Scientist: How does a small protein grip a row of beta strands, where backbone groups need hydrogen-bond partners and greasy side chains lie among charged ones? That is the problem posed by this site on a DUF3574 domain-containing protein from Rhodoplanes.

The target's sequence is: MLFHGPLLVAGVAAFGAAPGVAQEIVCPAGETRSVVTELFFGRDGGGRRVVTAARWEAFLAHEITPRFPNGLTVIDARGQWRDPAGGRITREATKLVVLVTPADAASGTASRQDRVAAIVDTYKRRFRQKSVLVLTRPACARF

The starting minibinder, of 63 residues, is: MRVNVKLDDGSRVTYAELYRRGDRAVLQLDVERDGEVQRFIYESSDPAAYDTFAAILRALAAR

Computed backbone of the complex, before any changes:
């Protein structure tokens, strides 16, 4: 006469967690509250490849790695967008860079935001790019 | 799917979608700035691309 099967609370209805409510991520023990930053670097300009493989490797080594030395991921992609003014579709090779940093970085050094801005501004000036799409999200990470 | 996520530069992601086309992962992001919407489509056959794009989509959906 034993009850079988757990009582499934299938309705994990999070009554206090609605979209649009400011919320802080809580990480399991052994994981660090972190910020993931995705940067989408277009490699073309004026219909030609401006950022060659050699130029990319130099930019990665000299501008990105020194600012984020603990590791990063680079994914090759192809991007497409419509130019706002002309309606023209632009297609170009793209490097997607994924950075993971602790959310509580110490004061007294350049913030994560300042370091990302420096990378983006340098990329835009050096390669005459108009924009770099940057996405930022919370995560739990083990370092 | 429809989303509403403000980015650090003041723009806003308003739509996101992930699908496969053959061996490629495809991520669509619609970004609105100053009333103008720009559609970005990123595709990749990199083995890590689908899971990376899926993590982006899940994060946008949770906000």
């Amino acid at each position: 006469m034993l009850f079988h099967g757990p009582l499934l609370v299938a309705g994990v209805a999070a009554f206090g967690a609605a979209p649009g409510v400011a919320q802080e991520i809580v990480c399991p023990a052994g994981e660090t509250r972190s910020v993931v930053t995705e940067l989408f670097f277009g490699r073309d300009g004026g219909g030609r490849r401006v950022v060659t493989a050699a130029r990319w490797e130099a930019f990665l080594a000299h501008e990105i790695t020194p600012r984020f030395p603990n590791g990063l991921t680079v994914i090759d992609a192809r991007g497409q967008w419509r130019d706002p003014a002309g309606g023209r579709i632009t297609r170009e090779a793209t490097k997607l860079v994924v950075l993971v940093t602790p959310a509580d970085a110490a004061s007294g050094t350049a913030s994560r935001q300042d370091r990302v801005a420096a990378i983006v501004d340098t990329y835009k000036r050096r390669f005459r790019q108009k924009s770099v799409l940057v996405l930022t999200r919370p995560a739990c990470a083990r370092f | 799917m429809r989303v509403n996520v403000k980015l650090d530069d003041g723009s806003r992601v308003t739509y996101a979608e992930l699908y496969r086309r053959g061996d490629r992962a495809v991520l669509q992001l619609d970004v609105e700035r100053d009333g103008e919407v720009q559609r970005f489509i990123y595709e990749s056959s990199d083995p890590a691309a689908y899971d990376t794009f899926a993590a982006i989509l899940r994060a946008l959906a949770a906000r």

Colleague: The structures and the effects on binding all come from computed models of the complex, not from measurements. At the start, the binder's fourth strand pairs with the target, its Ile41 and Glu43 making backbone hydrogen bonds to target Gln80 and Arg78. Its helix lies across target Ile75, Leu96, Leu135 and Arg137. Each variant is made from, and compared with, the best design so far, which is the baseline.

Scientist: What does Asp8→Ser do, in a binder loop?

Colleague: Predicted binding is much weaker. Asp8 only grazes target Thr136, whereas the serine hydrogen-bonds to the backbone of target Phe15. The binder shifts, and its Leu7 and Tyr42 lose their packing against target Leu135 and Leu133, which probably costs more than the new bond returns.

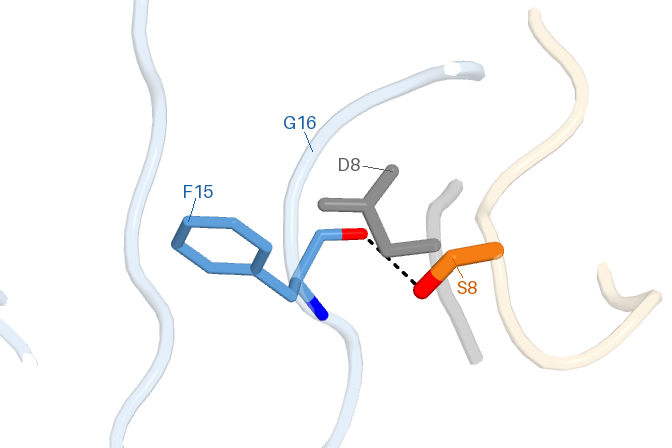
Asp8→Ser, with the old binder laid onto the new pose, shows the old side chain in gray, the new in orange, and target Phe15 and Gly16 in blue. Each close-up shows one of several predicted models, with close polar atoms joined by dashes; some don't hold up in repeat predictions, and the text doesn't count them.

Scientist: What about Leu57→Val in the helix, with Arg63→Gln at the binder's tail?

Colleague: This variant is predicted to bind better and becomes the baseline. Neither residue at position 57 keeps a consistent contact with the target. Arg63 hydrogen-bonds to the backbone of target Thr136 and rests against Arg137, while the glutamine just brushes target Ala17, Ala18 and Pro19. Removing a positive charge beside Arg137 may help, but neither mutation can be credited alone.

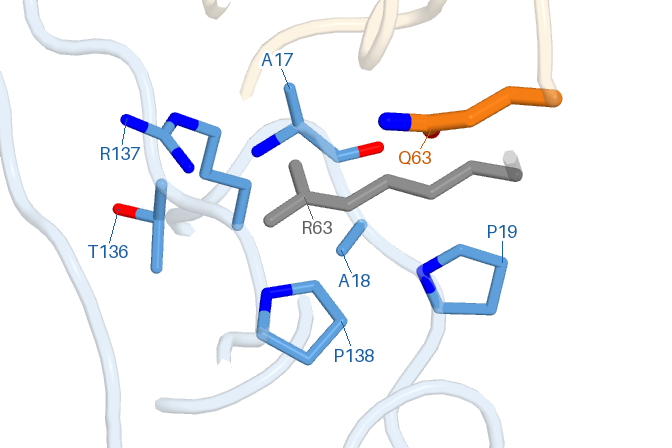
Arg63→Gln is shown with target Ala17, Ala18, Pro19, Thr136 and Arg137.

Scientist: And Ala49→Gly, early in the helix?

Colleague: It is predicted to bind worse. Both residues make only slight contact with target Ile75, so the contacts don't explain it. Glycine's flexibility may make the helix less stable.

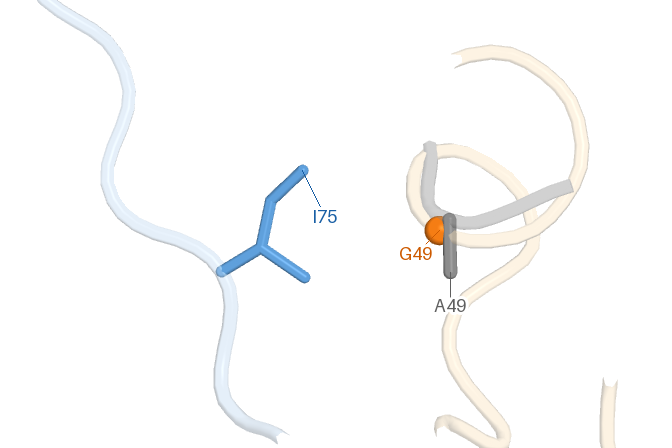
Ala49→Gly is shown beside target Ile75.

Scientist: How does Ala48→Val fare, next door?

Colleague: Predicted binding is about the same, so the baseline keeps alanine. Valine settles against target Ile75, which alanine hardly reaches, but the added contact brings no evident benefit.

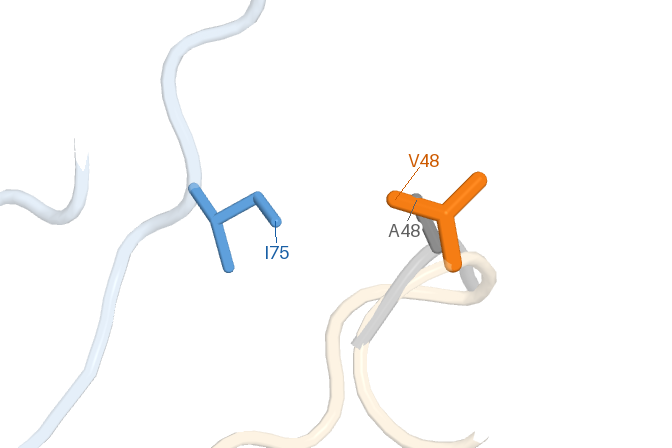
Ala48→Val appears with target Ile75.

Scientist: Suppose Leu7→Arg, in the first strand, comes with Asp8→Lys?

Colleague: Predicted binding is weaker. In this baseline Leu7 skims target Leu133, Val134 and Leu135, and arginine skims just the first two. Lys8 brushes target Gln113, where the aspartate has no regular partner, and binder Gln38 gains packing against target Pro84. A charge may be unwelcome beside those hydrophobic residues, though either mutation could be responsible.

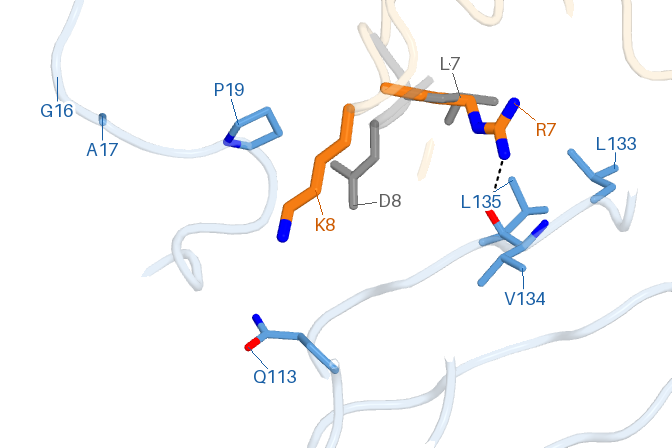
Leu7→Arg and Asp8→Lys are shown with target residues including Gln113, Leu133, Val134 and Leu135.

Scientist: What happens with Val5→Ile in the first strand and Ile56→Leu in the helix?

Colleague: The pair is predicted to bind far worse. Position 5 has no lasting target contact either way. Ile56 fits against target Glu38, Phe40 and Leu135, and leucine loses the contact with Phe40. Moving the side chain's branch point may spoil the fit, although an effect of Ile5 within the binder can't be excluded.

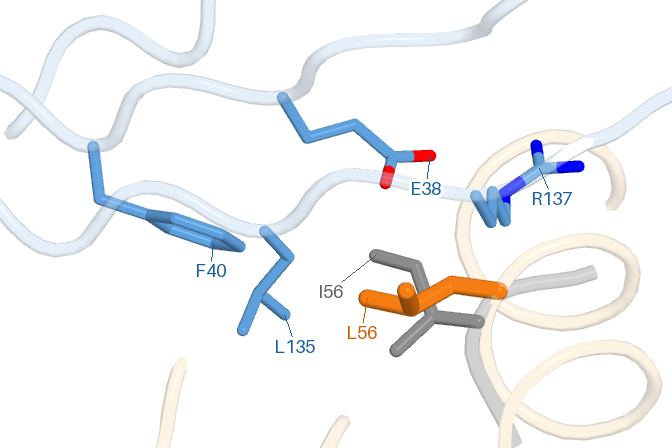
Ile56→Leu is shown among target Glu38, Phe40, Leu135 and Arg137.

Scientist: And Glu43→Lys with Ser44→Gln, on the pairing strand?

Colleague: Predicted binding is far weaker. In the baseline, Glu43 pairs with target Arg78 through the backbone, while Ser44 hydrogen-bonds to the backbone of target Asp76 and nestles against Ala77. The variant can't be placed reliably, so its contacts are unknown. Glutamine may be too long there, or lysine may be repelled by Arg78.

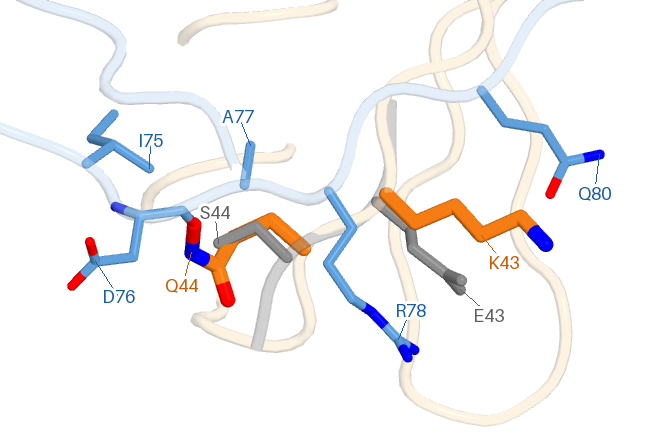
Glu43→Lys and Ser44→Gln appear with target Ile75, Asp76, Ala77, Arg78 and Gln80.

Scientist: In the helix, what comes of Phe53→Tyr with Ala55→Gly?

Colleague: That variant is predicted to bind worse. Either ring lies against target Leu96, and position 55 stays at the fringe of target Arg137, so the contacts offer no explanation. Burying a hydroxyl or loosening the helix with glycine could each carry a cost.

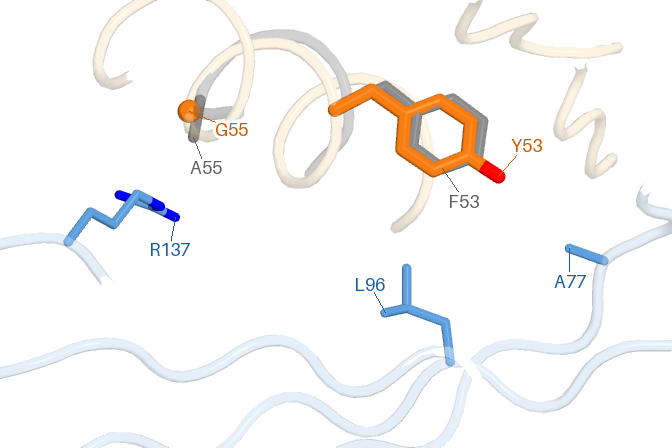
Phe53→Tyr and Ala55→Gly are shown with target Ala77, Leu96 and Arg137.

Scientist: What if Ile56→Leu is combined with Ile41→Val, on the pairing strand?

Colleague: Predicted binding is much weaker. Valine preserves the backbone bond to target Gln80, while Leu56 again keeps target Glu38 and Leu135 but loses Phe40. The recurrence casts suspicion on leucine, though it isn't isolated in either variant.

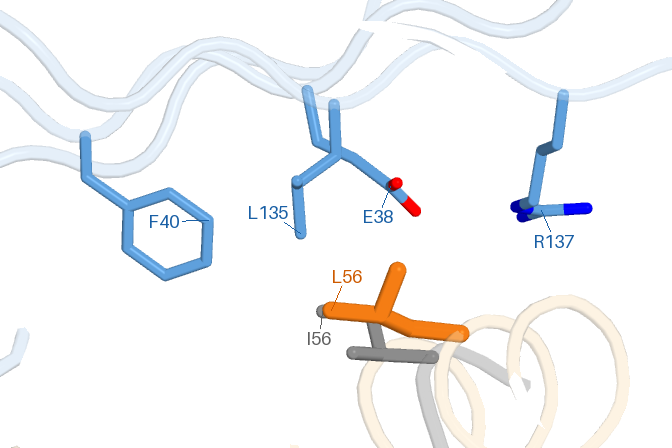
Ile56→Leu appears with target Glu38, Phe40, Leu135 and Arg137.

Scientist: What does Phe53→Gln do by itself?

Colleague: It is predicted to bind far worse. Phenylalanine leans on target Leu96, and with glutamine no dependable arrangement of the complex emerges. A large hydrophobic ring probably supports the interface, the binder's own core, or both.

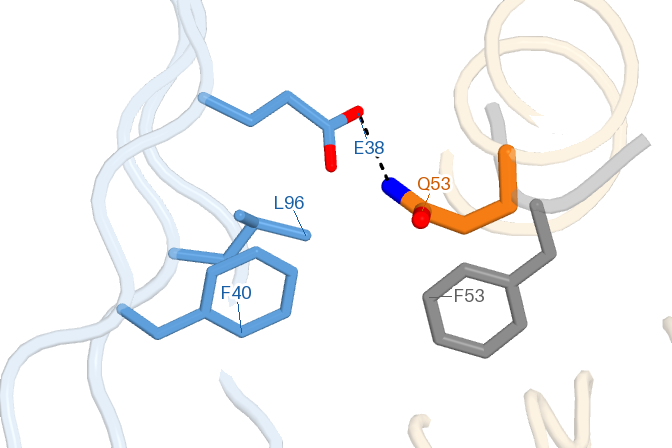
Phe53→Gln is shown with target Glu38, Phe40 and Leu96.

Scientist: And Gln63→Phe, at the tail?

Colleague: Predicted binding weakens, so glutamine stays. The ring lies against target Ala22, replacing light contacts with target Ala17, Ala18 and Pro19. That exchange doesn't clearly explain the loss, though a single alanine offers little cover for so large a ring.

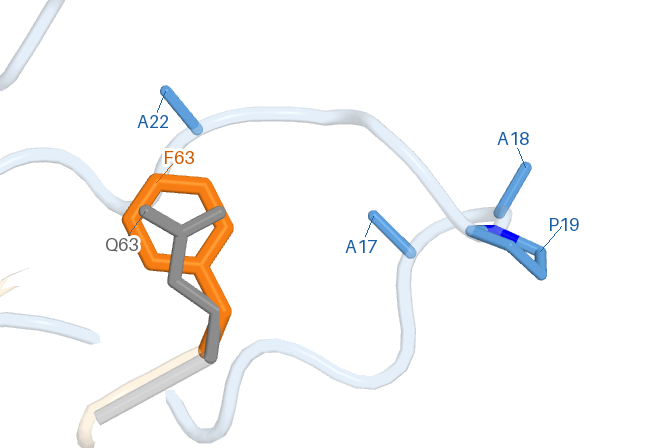
Gln63→Phe appears with target Ala17, Ala18, Pro19 and Ala22.

Scientist: How about Tyr42→Asn on the pairing strand, with Ala55→Val in the helix?

Colleague: Together they are predicted to bind much worse. Tyr42 spans target Phe40, Gly79 and Thr94, whereas Ala55 scarcely meets target Arg137. The variant's position on the target is uncertain. Losing the ring seems the likelier cause, since asparagine can't cover the same surface, but valine may contribute.

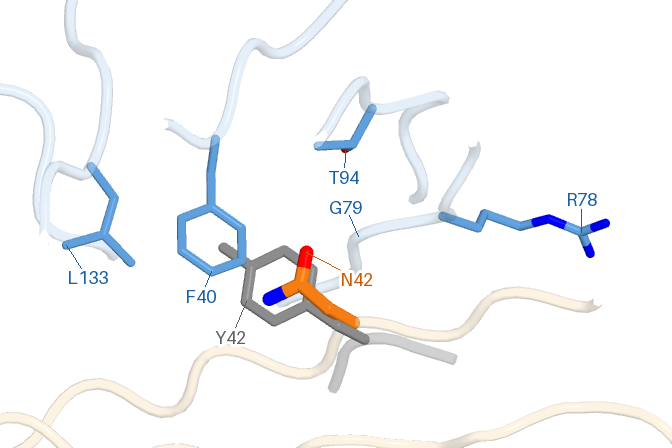
Tyr42→Asn is shown with target Phe40, Arg78, Gly79, Thr94 and Leu133.

Scientist: What follows from Glu36→Val in the fourth strand and Arg58→Glu in the helix?

Colleague: Predicted binding is essentially unchanged, and neither is kept. Position 36 grazes target Pro84 before and after, and position 58 has no stable partner on the target. Binder Ala48 gains packing against target Ile75, with no apparent benefit.

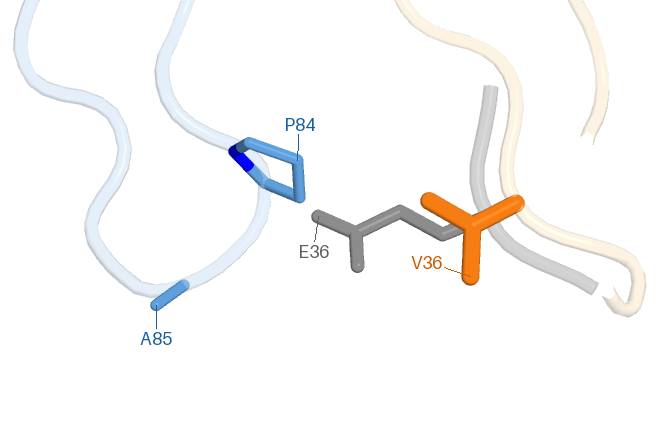
Glu36→Val is shown with target Pro84 and Ala85.

Scientist: And Ala59→Ser, near the end of the helix?

Colleague: Predicted binding is stronger, and Ser59 joins the baseline. Both residues sit against target Arg137. A small polar side chain may suit that charged neighbour better, but no new hydrogen bond is evident to confirm it.

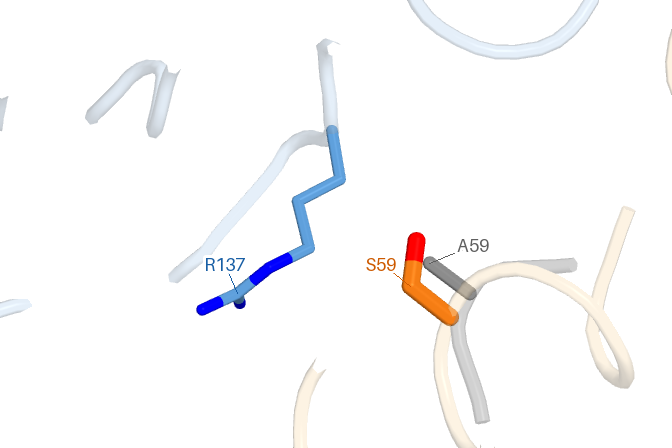
Ala59→Ser appears beside target Arg137.

Scientist: What does Gln38→Val do, in the binder's fourth strand?

Colleague: It is predicted to bind about as well, so glutamine remains. The binder shifts, yet valine meets target Trp81 and Pro84 just as glutamine does. That contact apparently doesn't require an amide.

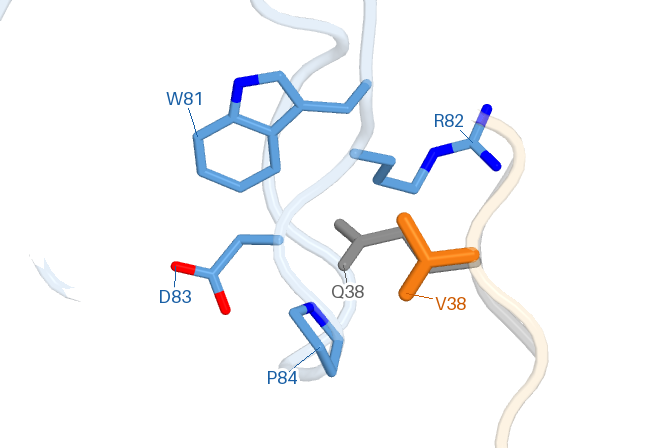
Gln38→Val is shown with target Trp81, Arg82, Asp83 and Pro84.

Scientist: And Ser44→Tyr, further along that strand?

Colleague: Predicted binding is far weaker. Serine bonds to the backbone of target Asp76 and fits against Ala77, while the tyrosine variant has no trustworthy placement. This mutation stands alone, and it suggests that there is little room where the two strands meet.

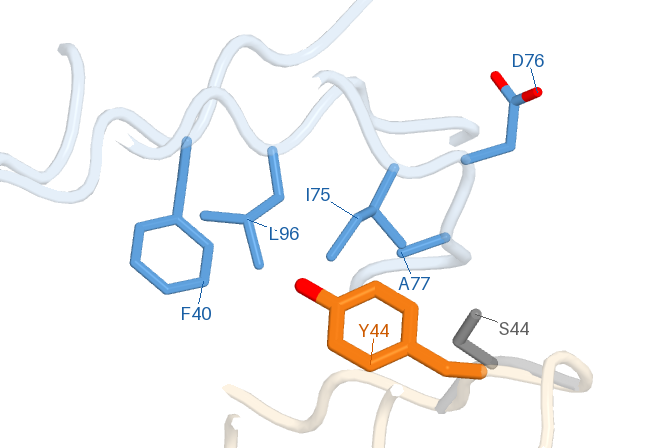
Ser44→Tyr appears with target Phe40, Ile75, Asp76, Ala77 and Leu96.

Scientist: What about the binder's own Phe40→Arg, in the fourth strand, with Thr52→Ile in the helix?

Colleague: This pair is predicted to bind better and becomes the baseline. Binder Phe40 rests on target Trp81, whereas arginine only skirts target Gln80, Trp81, Ser131 and Leu133. Position 52 trades target Ile75 for Val98. Binder Ile56 gains packing against target Phe40, which is not steady in the preceding baseline, and binder Phe53 loses target Leu96. Isoleucine may seat the helix better on this hydrophobic surface, but the two mutations' contributions can't be separated.

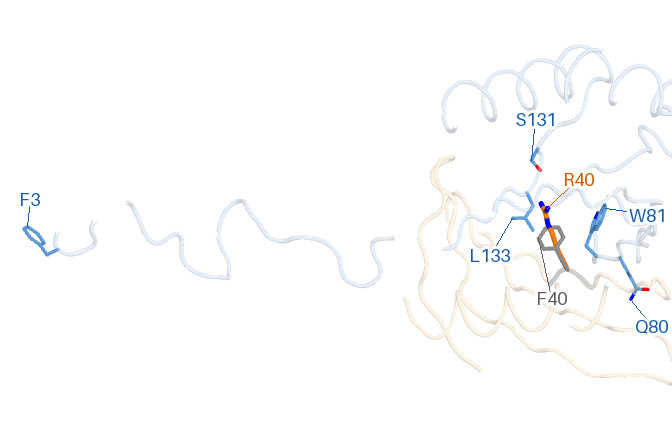
Binder Phe40→Arg is shown with target Phe3, Gln80, Trp81, Ser131 and Leu133.

Scientist: What happens with Ser44→Trp and, in the following loop, Asp46→Ser?

Colleague: The variant is predicted to bind far worse. In the baseline, Ser44 engages target Asp76 and Ala77, and Asp46 lies against target Ile75. With both replaced, the complex can't be modelled with confidence. Crowding at position 44 would fit the glutamine and tyrosine variants too, although losing Asp46 may also matter.

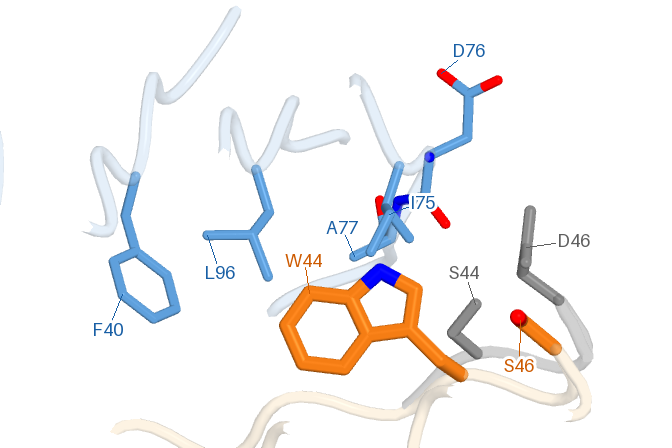
Ser44→Trp and Asp46→Ser appear with target Phe40, Ile75, Asp76, Ala77 and Leu96.

Scientist: Which design comes out best overall?

Colleague: The one carrying Phe40→Arg, Thr52→Ile, Leu57→Val, Ala59→Ser and Arg63→Gln. It is predicted to bind far better than the starting design, and its interface is modelled with confidence.

Its sequence is: MRVNVKLDDGSRVTYAELYRRGDRAVLQLDVERDGEVQRRIYESSDPAAYDIFAAIVRSLAAQ

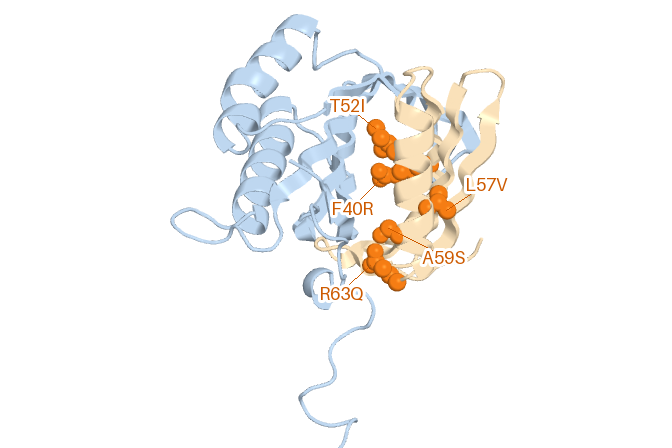
The whole final complex shows the target in pale blue and the binder in pale orange, with side chains that differ from the start as orange spheres.

Scientist: So what does this target want from a binder?

Colleague: The predictions favor a paired strand beside a closely fitting hydrophobic helix. On the strand, binder positions 41 and 43 supply backbone bonds to target Gln80 and Arg78. An aromatic Tyr42 covers target Phe40, Gly79, Thr94 and Leu133, and a small Ser44 bonds to the backbone of target Asp76. Around them, binder Leu7, Gln38 and Asp46 meet target Leu135, Trp81 and Ile75, with valine also tolerated at 38.

On the helix, they favor Ile56 against target Glu38, Phe40 and Leu135, and a small polar Ser59 beside target Arg137. Binder Phe53 is worth keeping, even though its direct contact fades. Ile52 against target Val98 is supported only together with binder Arg40, and likewise binder Val57 only with Gln63.

The predictions disfavor bulk at binder position 44, a polar replacement at 53, glycine in the helix, serine at 8 and phenylalanine at 63. Paired mutations also argue against leucine at 56, asparagine at 42 and positive charges at 7 and 8. An extra contact at the rim is not enough on its own to strengthen predicted binding.